Antibody replacements against endoribonuclease YbeY

The surface this antibody Fv covers on YbeY, an endoribonuclease from a Chloroflexota bacterium, comprises helical stretches, a short loop and the C-terminal tail, with tryptophans set among charged side chains. All structures and binding outcomes here are computed; none is measured.

Target sequence: MEINIVIAPKFARRISHKELRAAATRVLAAETPDVINSLSIVIVGDRAMKNYNRRFHQVNAPTDVLSFASPLHDEYLGDVIISYDTAKENARRAGWRVRDELELLITHGILHLLGYDDATPGAREAMWRRQAEILEQVSANSWS

Starting Fv: VH: EVQLVESGGGLVKPGGSLKLSCAASGFTVEDHGISWVRQTPEKRLEWVAMITPEDGETYYPDSVKGRFTISRDNAKNTLYLQMSSLRSEDTAMYYCARRGFKMGFKYWGQGTLVTVSS VL: DIQMTQSPASQSASLGESVTITCLASQTVNYDLAWYQQKPGKSPQLLIYAASVLMDGVPSRFSGSGSGTKFSFKISSLQAEDFVSYYCQQYWNVPTTFGGGTKLEIK

Backbone model:
């Protein structure tokens, strides 16, 4: 399993590659995919995220996370792109650490790469339930 | 397992002070947003204090701002609620509560009763 | 601050009936809404989070729906143990705020 971490330079001192890799690894270990997979976690700002959202979803606004699945690749899952600026605001608004919010967004993004979606209420509930199970299991293990 | 145990409640006269404790086990208090929530005799639930992870910023509603102070002792893994200038309307069961990830308050203590009466 | 208006304040019903409780938020809380059950003498217990996702072990007769500013909580086929109190809570914004509660009583 190969996890590529790309952090925009202006955030490089605020975020640990080790912590991002650990978060992604915990999700993949919980989902136990059958093949050796690789993926990328890319941390950007709201300006870059707005451009991604406009180009690929035709929404001219920032968002917290986007997932771009590999269309033709067995071993490469795809890219999870996260806005640090939006993650920081989400954490502040809800009373989390930024690293807790980043773990949530990585989990959400990887589940999308693994085929979960939130297009219907039922699919969204299933995805959110699995997301919560993974995050709760990680929390318990981290503190034991 | 995650546990929260409140203590320090009791009877106090108006204008008095009281310090509540919340002993935590199964997690590190510095790593989570933790709140005090009270339930009045009319059964209304009211959030009254929160301390943020790491930075330890504190938030209060206007009803208690200036009178209540939340704090934590990381070495004892314990939170406190220092209450002063107590009023009869502060009579309530006081709970310590921690959120699960993106799911409201998953973990609650048993509560400690504060009665403010002449 | 986000105000939560919960209705009704009390509701009578018979075993096997269905009831619906509503919470209205003064501004959007997206999907960050929880429902709690509180039995007499106990602390609140989280039943539903993210507006509609049931906690493990919660019977399927409980359900939640809604987003933004309007949310519903439904109990189908009421059982005797369901005649207790229920609260909604938004956790989108600090300060987190609760609805006024609904006491469910058996007819």
């Amino acid at each position: 399993m190969e996890i590529n971490i790309v952090i925009a330079p202006k955030f490089a001192r605020r975020i640990s590659h080790k912590e991002l890799r650990a978060a992604a690894t915990r999700v993949l270990a919980a989902e136990t995919p059958d093949v050796i997979n690789s993926l990328s976690i890319v941390i950007v700002g709201d300006r870059a995220m707005k451009n991604y959202n406009r180009r690929f979803h035709q929404v001219n606004a920032p968002t917290d996370v986007l997932s771009f699945a590999s269309p033709l690749h067995d071993e490469y899952l795809g890219d999870v792109i996260i806005s640090y600026d939006t993650a920081k605001e989400n954490a502040r608004r809800a009373g989390w650490r930024v690293r807790d919010e980043l773990e949530l967004l990585i989990t959400h993004g990887i589940l999308h790469l693994l085929g979960y979606d939130d297009a219907t209420p039922g699919a969204r509930e299933a995805m959110w339930r699995r997301q919560a199970e993974i995050l709760e299991q990680v929390s318990a293990n981290s503190w034991s | 397992e995650v546990q929260l145990v409140e203590s320090g409640g009791g009877l106090v006269k108006p204008g008095g002070s009281l310090k509540l404790s919340c002993a935590a086990s199964g997690f590190t208090v510095e790593d989570h947003g933790i709140s005090w929530v009270r339930q009045t005799p009319e059964k209304r639930l009211e959030w009254v204090a929160m301390i943020t992870p790491e930075d330890g910023e504190t938030y209060y509603p206007d009803s208690v701002k200036g009178r209540f102070t939340i704090s934590r002792d990381n070495a004892k893994n314990t939170l406190y609620l220092q209450m002063s200038s107590l009023r009869s309307e502060d009579t309530a069961m006081y709970y310590c509560a921690r959120r699960g990830f993106k799911m409201g308050f998953k973990y609650w203590g048993q509560g400690t009763l504060v009665t403010v009466s002449s | 601050d986000i105000q939560m208006t919960q209705s009704p304040a009390s509701q009578s019903a018979s075993l096997g009936e269905s009831v619906t409780i509503t919470c209205l938020a003064s501004q959007t809380v997206n999907y960050d809404l929880a429902w709690y059950q509180q039995k007499p003498g106990k602390s609140p217990q989280l039943l539903i989070y993210a507006a509609s996702v049931l906690m493990d072990g919660v019977p399927s007769r409980f359900s939640g729906s809604g987003s933004g500013t309007k949310f519903s909580f439904k109990i189908s086929s009421l059982q005797a143990e369901d005649f207790v109190s229920y609260y909604c809570q938004q956790y989108w914004n600090v300060p987190t705020t609760f609805g006024g509660g609904t006491k469910l009583e058996i007819k």

Numbering runs sequentially along each chain. Each trial is compared with the reference, the best design so far, which is initially the starting Fv.

Trial 1. Q: Is light-chain Y49→H likely to hurt the interaction? A: Yes, predicted binding is far worse. This framework tyrosine rests against target A132. With histidine, no reliable pose emerges, so contacts cannot explain the loss. The reference stays.

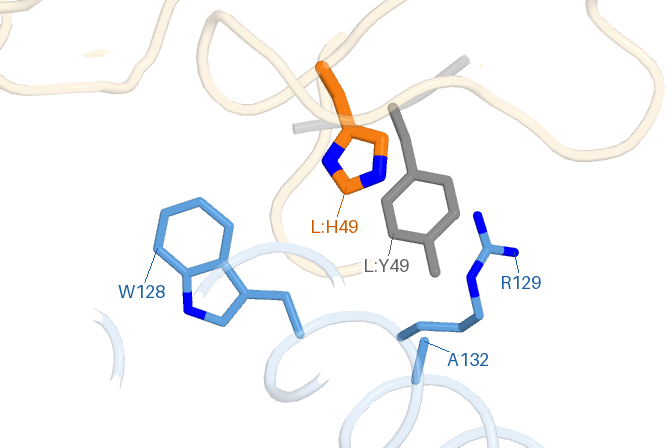
Light-chain Y49→H near target W128, R129 and A132, with the old side chain gray, the new one orange and the target blue. These views use one predicted model apiece and draw its polar contacts as dashes; the text follows the consensus of the predictions, so the two can differ.

Trial 2. Q: Is the effect of heavy-chain D31→L and G100→P with light-chain Y31→R and L54→I positive, negative or null? A: Negative, by prediction. Light-chain Y31 lies against target R124 and W128; arginine keeps the W128 contact but brings positive charge near R124. Light-chain I54 lacks leucine's backbone hydrogen bond to target R129, and both new heavy-chain residues only graze the target. Repulsion may contribute, but no replacement is isolated, and none is kept.

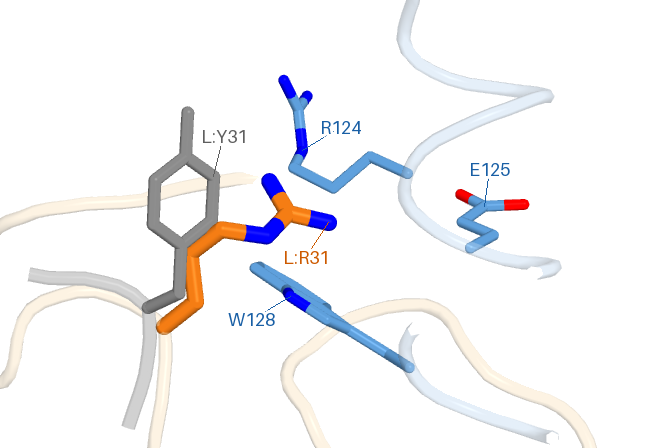
Light-chain Y31→R near target R124, E125 and W128.

Trial 3. Q: Are heavy-chain R99→Y and light-chain L54→W expected to increase affinity? A: No; little change is expected. In CDR-H3, tyrosine preserves arginine's packing against target W96 but loses its hydrogen bonds to the target backbone at A94 and G95. The tryptophan drops the bond to target R129. Light-chain V94 gains contact with target A94, perhaps compensating. The reference stands.

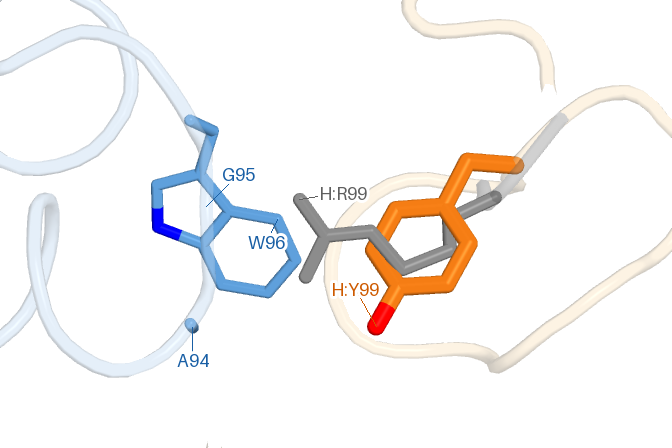
Heavy-chain R99→Y beside target A94, G95 and W96.

Trial 4. Q: How do heavy-chain D31→S and light-chain L54→M look for binding? A: Promising: predicted binding improves. In CDR-H1, aspartate skims target R97, whereas serine skims S142. Methionine retains the backbone bond to target R129. Heavy-chain K106 and Y107 lose polar links to target E136, so the contacts leave the gain unexplained. Both replacements enter the reference.

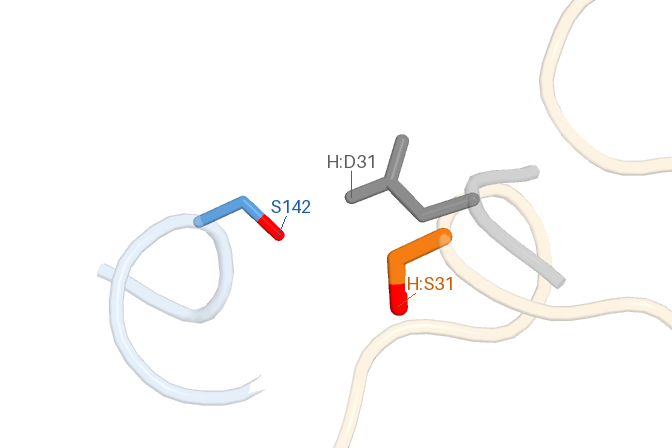
Heavy-chain D31→S near target S142, with the old binder overlaid on the new pose.

Trial 5. Q: Are heavy-chain F27→I and Y59→L with light-chain Y49→S and V94→T likely to weaken the interaction? A: Yes, the predicted loss is large. Heavy-chain I27 and light-chain S49 give up the aromatic contacts with target W143 and A132, respectively, while heavy-chain L59 only brushes target R92. Light-chain T94 loses valine's backbone bond to target R93. The pose shifts, and new contacts with target G95 and W96 apparently cannot compensate. All four are dropped.

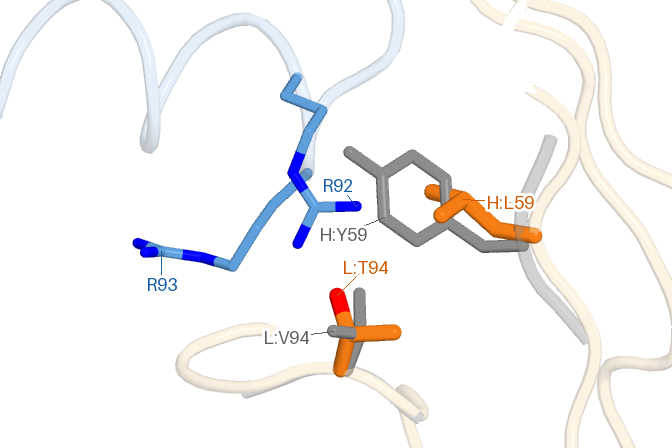
Light-chain V94→T and heavy-chain Y59→L near target R92 and R93, with the old binder overlaid on the new pose.

Trial 6. Q: Does heavy-chain H32→K have a positive, negative or null effect on affinity? A: Negative, as modelled. Both side chains lie against target S139, and lysine adds a hydrogen bond to its backbone. The contacts do not explain the decline, though confining a flexible, charged side chain may cost more than the bond returns. Histidine stays.

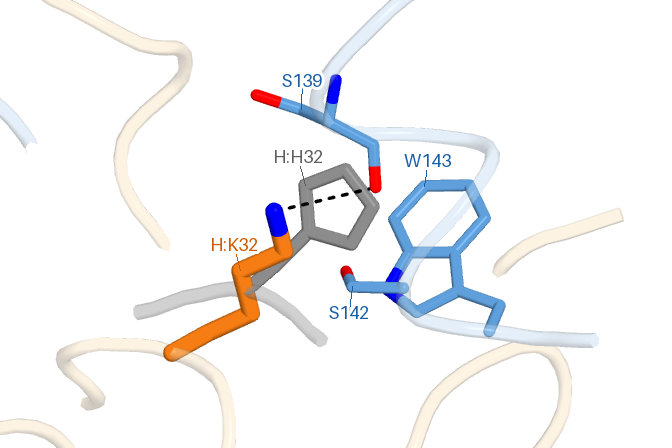
Heavy-chain H32→K near target S139, S142 and W143.

Trial 7. Q: Is heavy-chain P53→S with light-chain Y49→H, Y91→N and N93→Q expected to raise affinity? A: Yes, an increase is expected. In CDR-H2, serine's hydroxyl allows a hydrogen bond to target R97, which proline merely rests against. On the light chain, H49 only grazes target A132, N91 stays marginal to A94, and Q93 maintains packing with R93. The pose shifts, bringing heavy-chain M103 against target E136 and restoring the salt bridge from heavy-chain K106. No single replacement earns the credit, and all four join the reference. Light-chain H49, damaging alone in trial 1, evidently depends on its context.

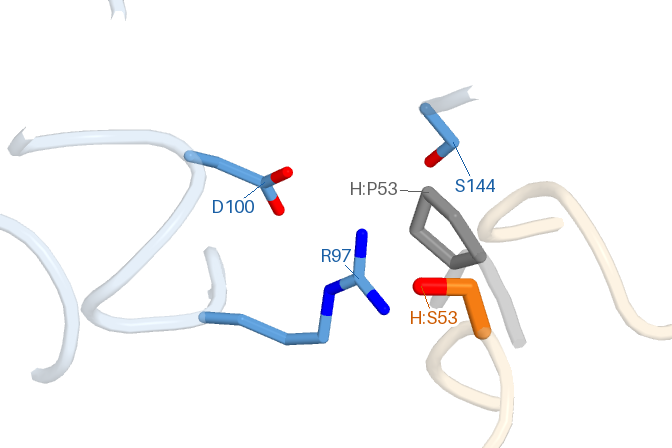
Heavy-chain P53→S near target R97, D100 and S144.

Trial 8. Q: How do heavy-chain G100→Y and light-chain V94→I look? A: Poor; predicted binding deteriorates. Tyrosine reaches target L135 and S139, where glycine has little contact. Isoleucine keeps the backbone bond to target R93 but packs against G95 instead of A94. Heavy-chain F101 and M103 lose links to target E136, and heavy-chain K102 loses its salt bridge to target E101, suggesting that added bulk disturbs CDR-H3. Neither is kept.

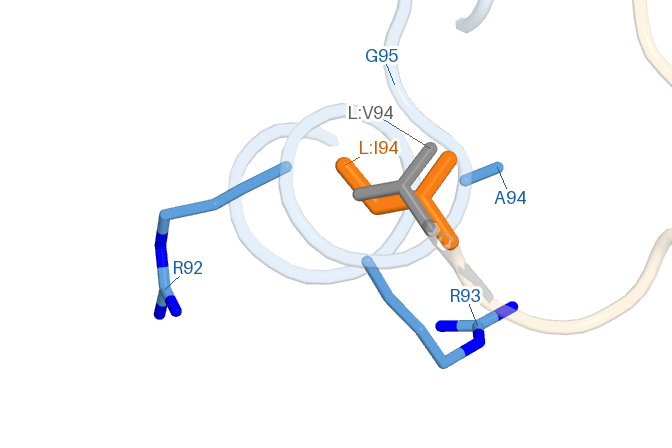
Light-chain V94→I beside target R92, R93, A94 and G95.

Trial 9. Q: Is light-chain V94→A likely to hurt binding? A: Yes, severely, by prediction. The backbone bond to target R93 survives, but packing against target A94 disappears, as does heavy-chain R99's bond to target G95. Valine's branched, nonpolar shape probably helps seat CDR-L3 against this loop. Valine stays.

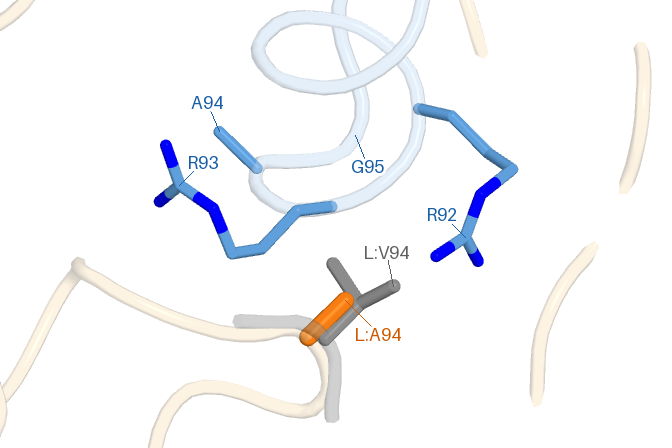
Light-chain V94→A beside target R92, R93, A94 and G95.

Trial 10. Q: Is the effect of heavy-chain F101→T and Y107→V positive, negative or null? A: Negative, as computed. Phenylalanine spans target D100, L135 and W143, with a backbone bond to E136; the smaller threonine contacts only target W96. Valine loses tyrosine's faint touch on target E136. Losing the phenylalanine ring is the likelier cause, though it is not isolated. The reference holds.

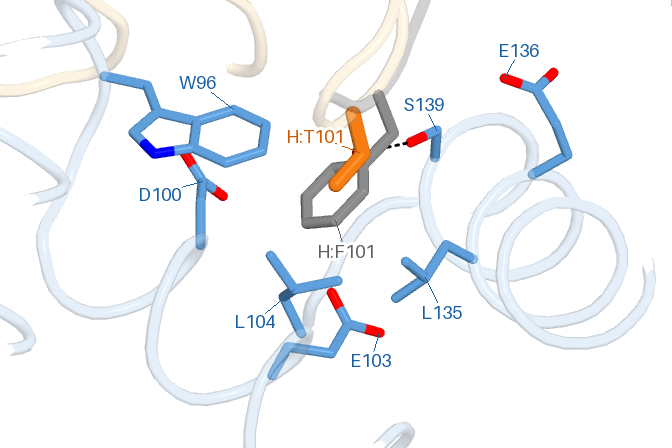
Heavy-chain F101→T among target W96, D100, L135 and E136.

Trial 11. Q: Is heavy-chain K102→Q expected to increase affinity? A: No; a large decrease is expected. Lysine lays its hydrocarbon stem against target W96 and L104 and forms a salt bridge with target E101. Neutral glutamine yields no dependable pose, suggesting that charge and reach matter here. Lysine remains.

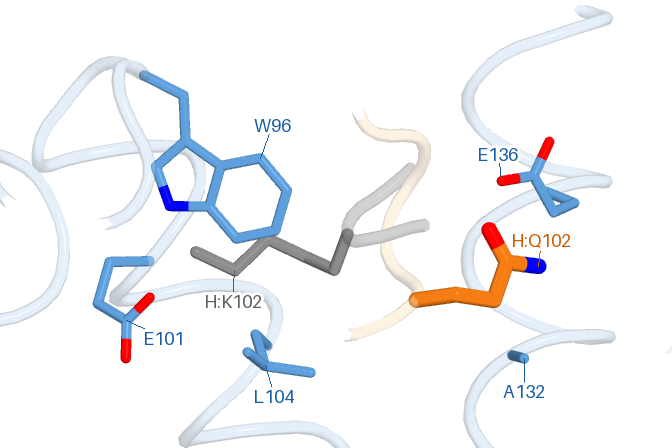
Heavy-chain K102→Q near target W96, E101 and L104.

Trial 12. Q: How does light-chain H49→W look for binding? A: Unremarkable, with predicted binding about unchanged. Tryptophan covers target W128, R129 and A132, where histidine only brushes A132. Heavy-chain R99 and F101 lose hydrogen bonds to target G95 and E136, respectively, perhaps cancelling the extra packing. The reference keeps histidine.

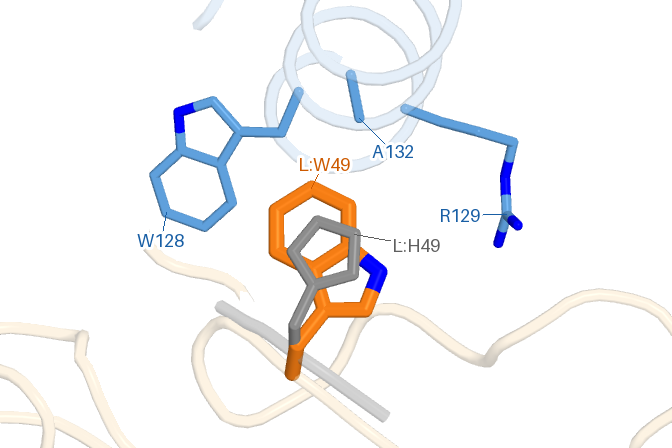
Light-chain H49→W beside target W128, R129 and A132.

Trial 13. Q: Are heavy-chain R99→F and F101→V likely to harm the interaction? A: Yes, weaker binding is predicted. Both new residues touch target W96, but arginine's bonds to target A94 and G95 vanish, along with the original phenylalanine's broad contacts. Since another aromatic replacement of heavy-chain R99 is tolerated in trial 3, shrinking heavy-chain F101 is the stronger suspect. Both are discarded.

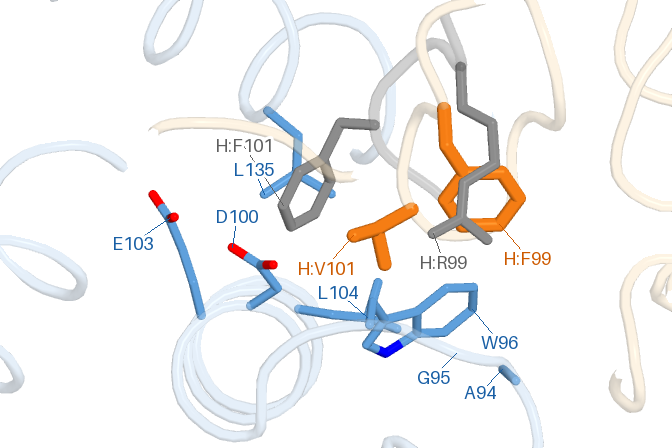
Heavy-chain R99→F and F101→V near target A94, G95, W96, D100 and L135.

Trial 14. Q: Is the effect of heavy-chain D55→E with light-chain Y31→D, N91→Y and W92→Y positive, negative or null? A: Strongly negative, by prediction. Light-chain D31 gains a salt bridge to target R124 but surrenders tyrosine's packing against W128. Light-chain Y92 preserves the contacts with target R93, while light-chain Y91 and heavy-chain E55 make only glancing contact. Lost aromatic packing may outweigh the charge pair, but the cause is not isolated. The reference is unchanged.

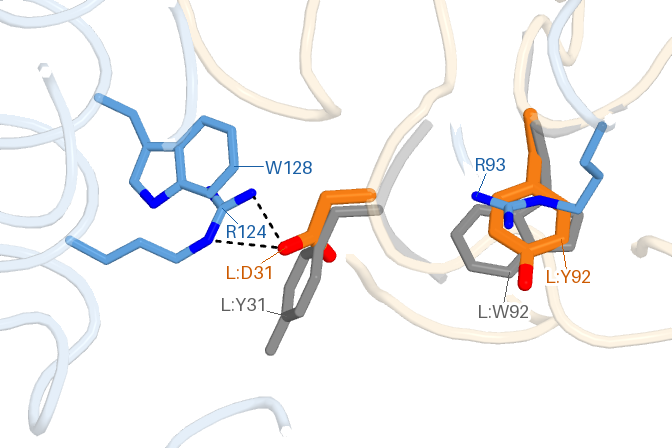
Light-chain Y31→D and W92→Y near target R93, R124 and W128.

Trial 15. Q: Is light-chain P95→L expected to increase affinity? A: Yes, an increase is expected. Neither residue makes lasting target contact, so the effect is presumably indirect, perhaps from releasing proline's constraint on CDR-L3. Heavy-chain S53 gains hydrogen bonds to target S144, and heavy-chain R99 gains one to W143, while light-chain contacts with target E125 and R93 diminish. Leucine enters the reference.

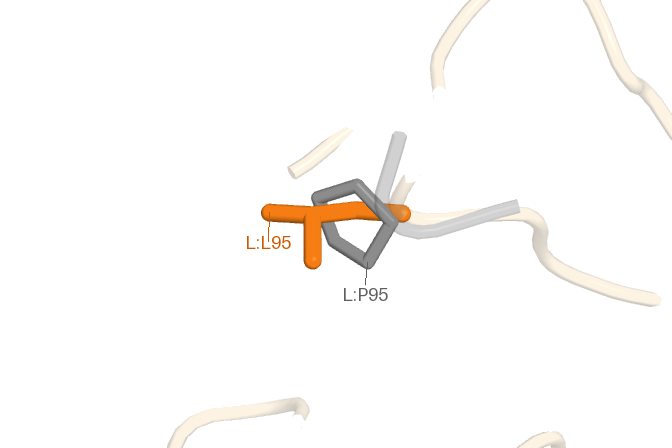
Light-chain P95→L, with no target residue close enough to draw.

The best design overall comes from trial 15, with a confidently modelled interface and far better predicted binding than the start. It carries heavy-chain D31→S and P53→S, and light-chain Y49→H, L54→M, Y91→N, N93→Q and P95→L.

Final Fv: VH: EVQLVESGGGLVKPGGSLKLSCAASGFTVESHGISWVRQTPEKRLEWVAMITSEDGETYYPDSVKGRFTISRDNAKNTLYLQMSSLRSEDTAMYYCARRGFKMGFKYWGQGTLVTVSS VL: DIQMTQSPASQSASLGESVTITCLASQTVNYDLAWYQQKPGKSPQLLIHAASVMMDGVPSRFSGSGSGTKFSFKISSLQAEDFVSYYCQQNWQVLTTFGGGTKLEIK

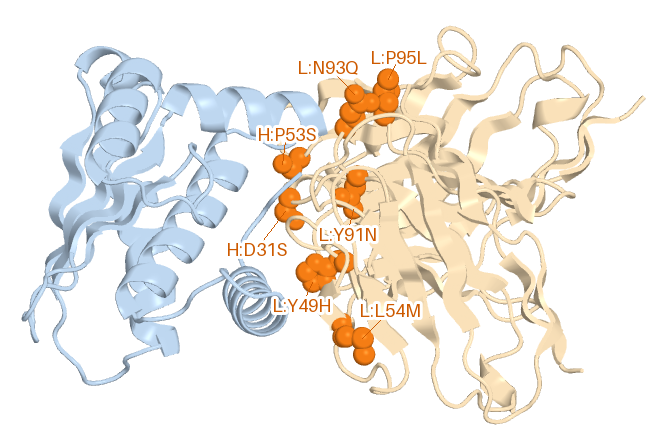
The final complex, with the target pale blue, the binder pale orange and side chains that differ from the start as orange spheres.

For this target, the predictions most clearly favor a long, positive side chain at heavy-chain 102, reaching target W96, L104 and E101, and valine at light-chain 94 against the target's R93–G95 stretch. Grouped replacements also support aromatic rings at heavy-chain 101, against target L135 and W143, and light-chain 31, against target W128.

Around these, the favored design pairs heavy-chain E54 with target R97 and R99, and heavy-chain K106 with target E136. It holds the target's tail through heavy-chain S31, G33, S53 and R99, largely by backbone hydrogen bonds. The predictions argue against neutralizing heavy-chain K102, shrinking light-chain V94, placing lysine at heavy-chain 32, or trading aromatic packing for a charge of either sign at light-chain 31.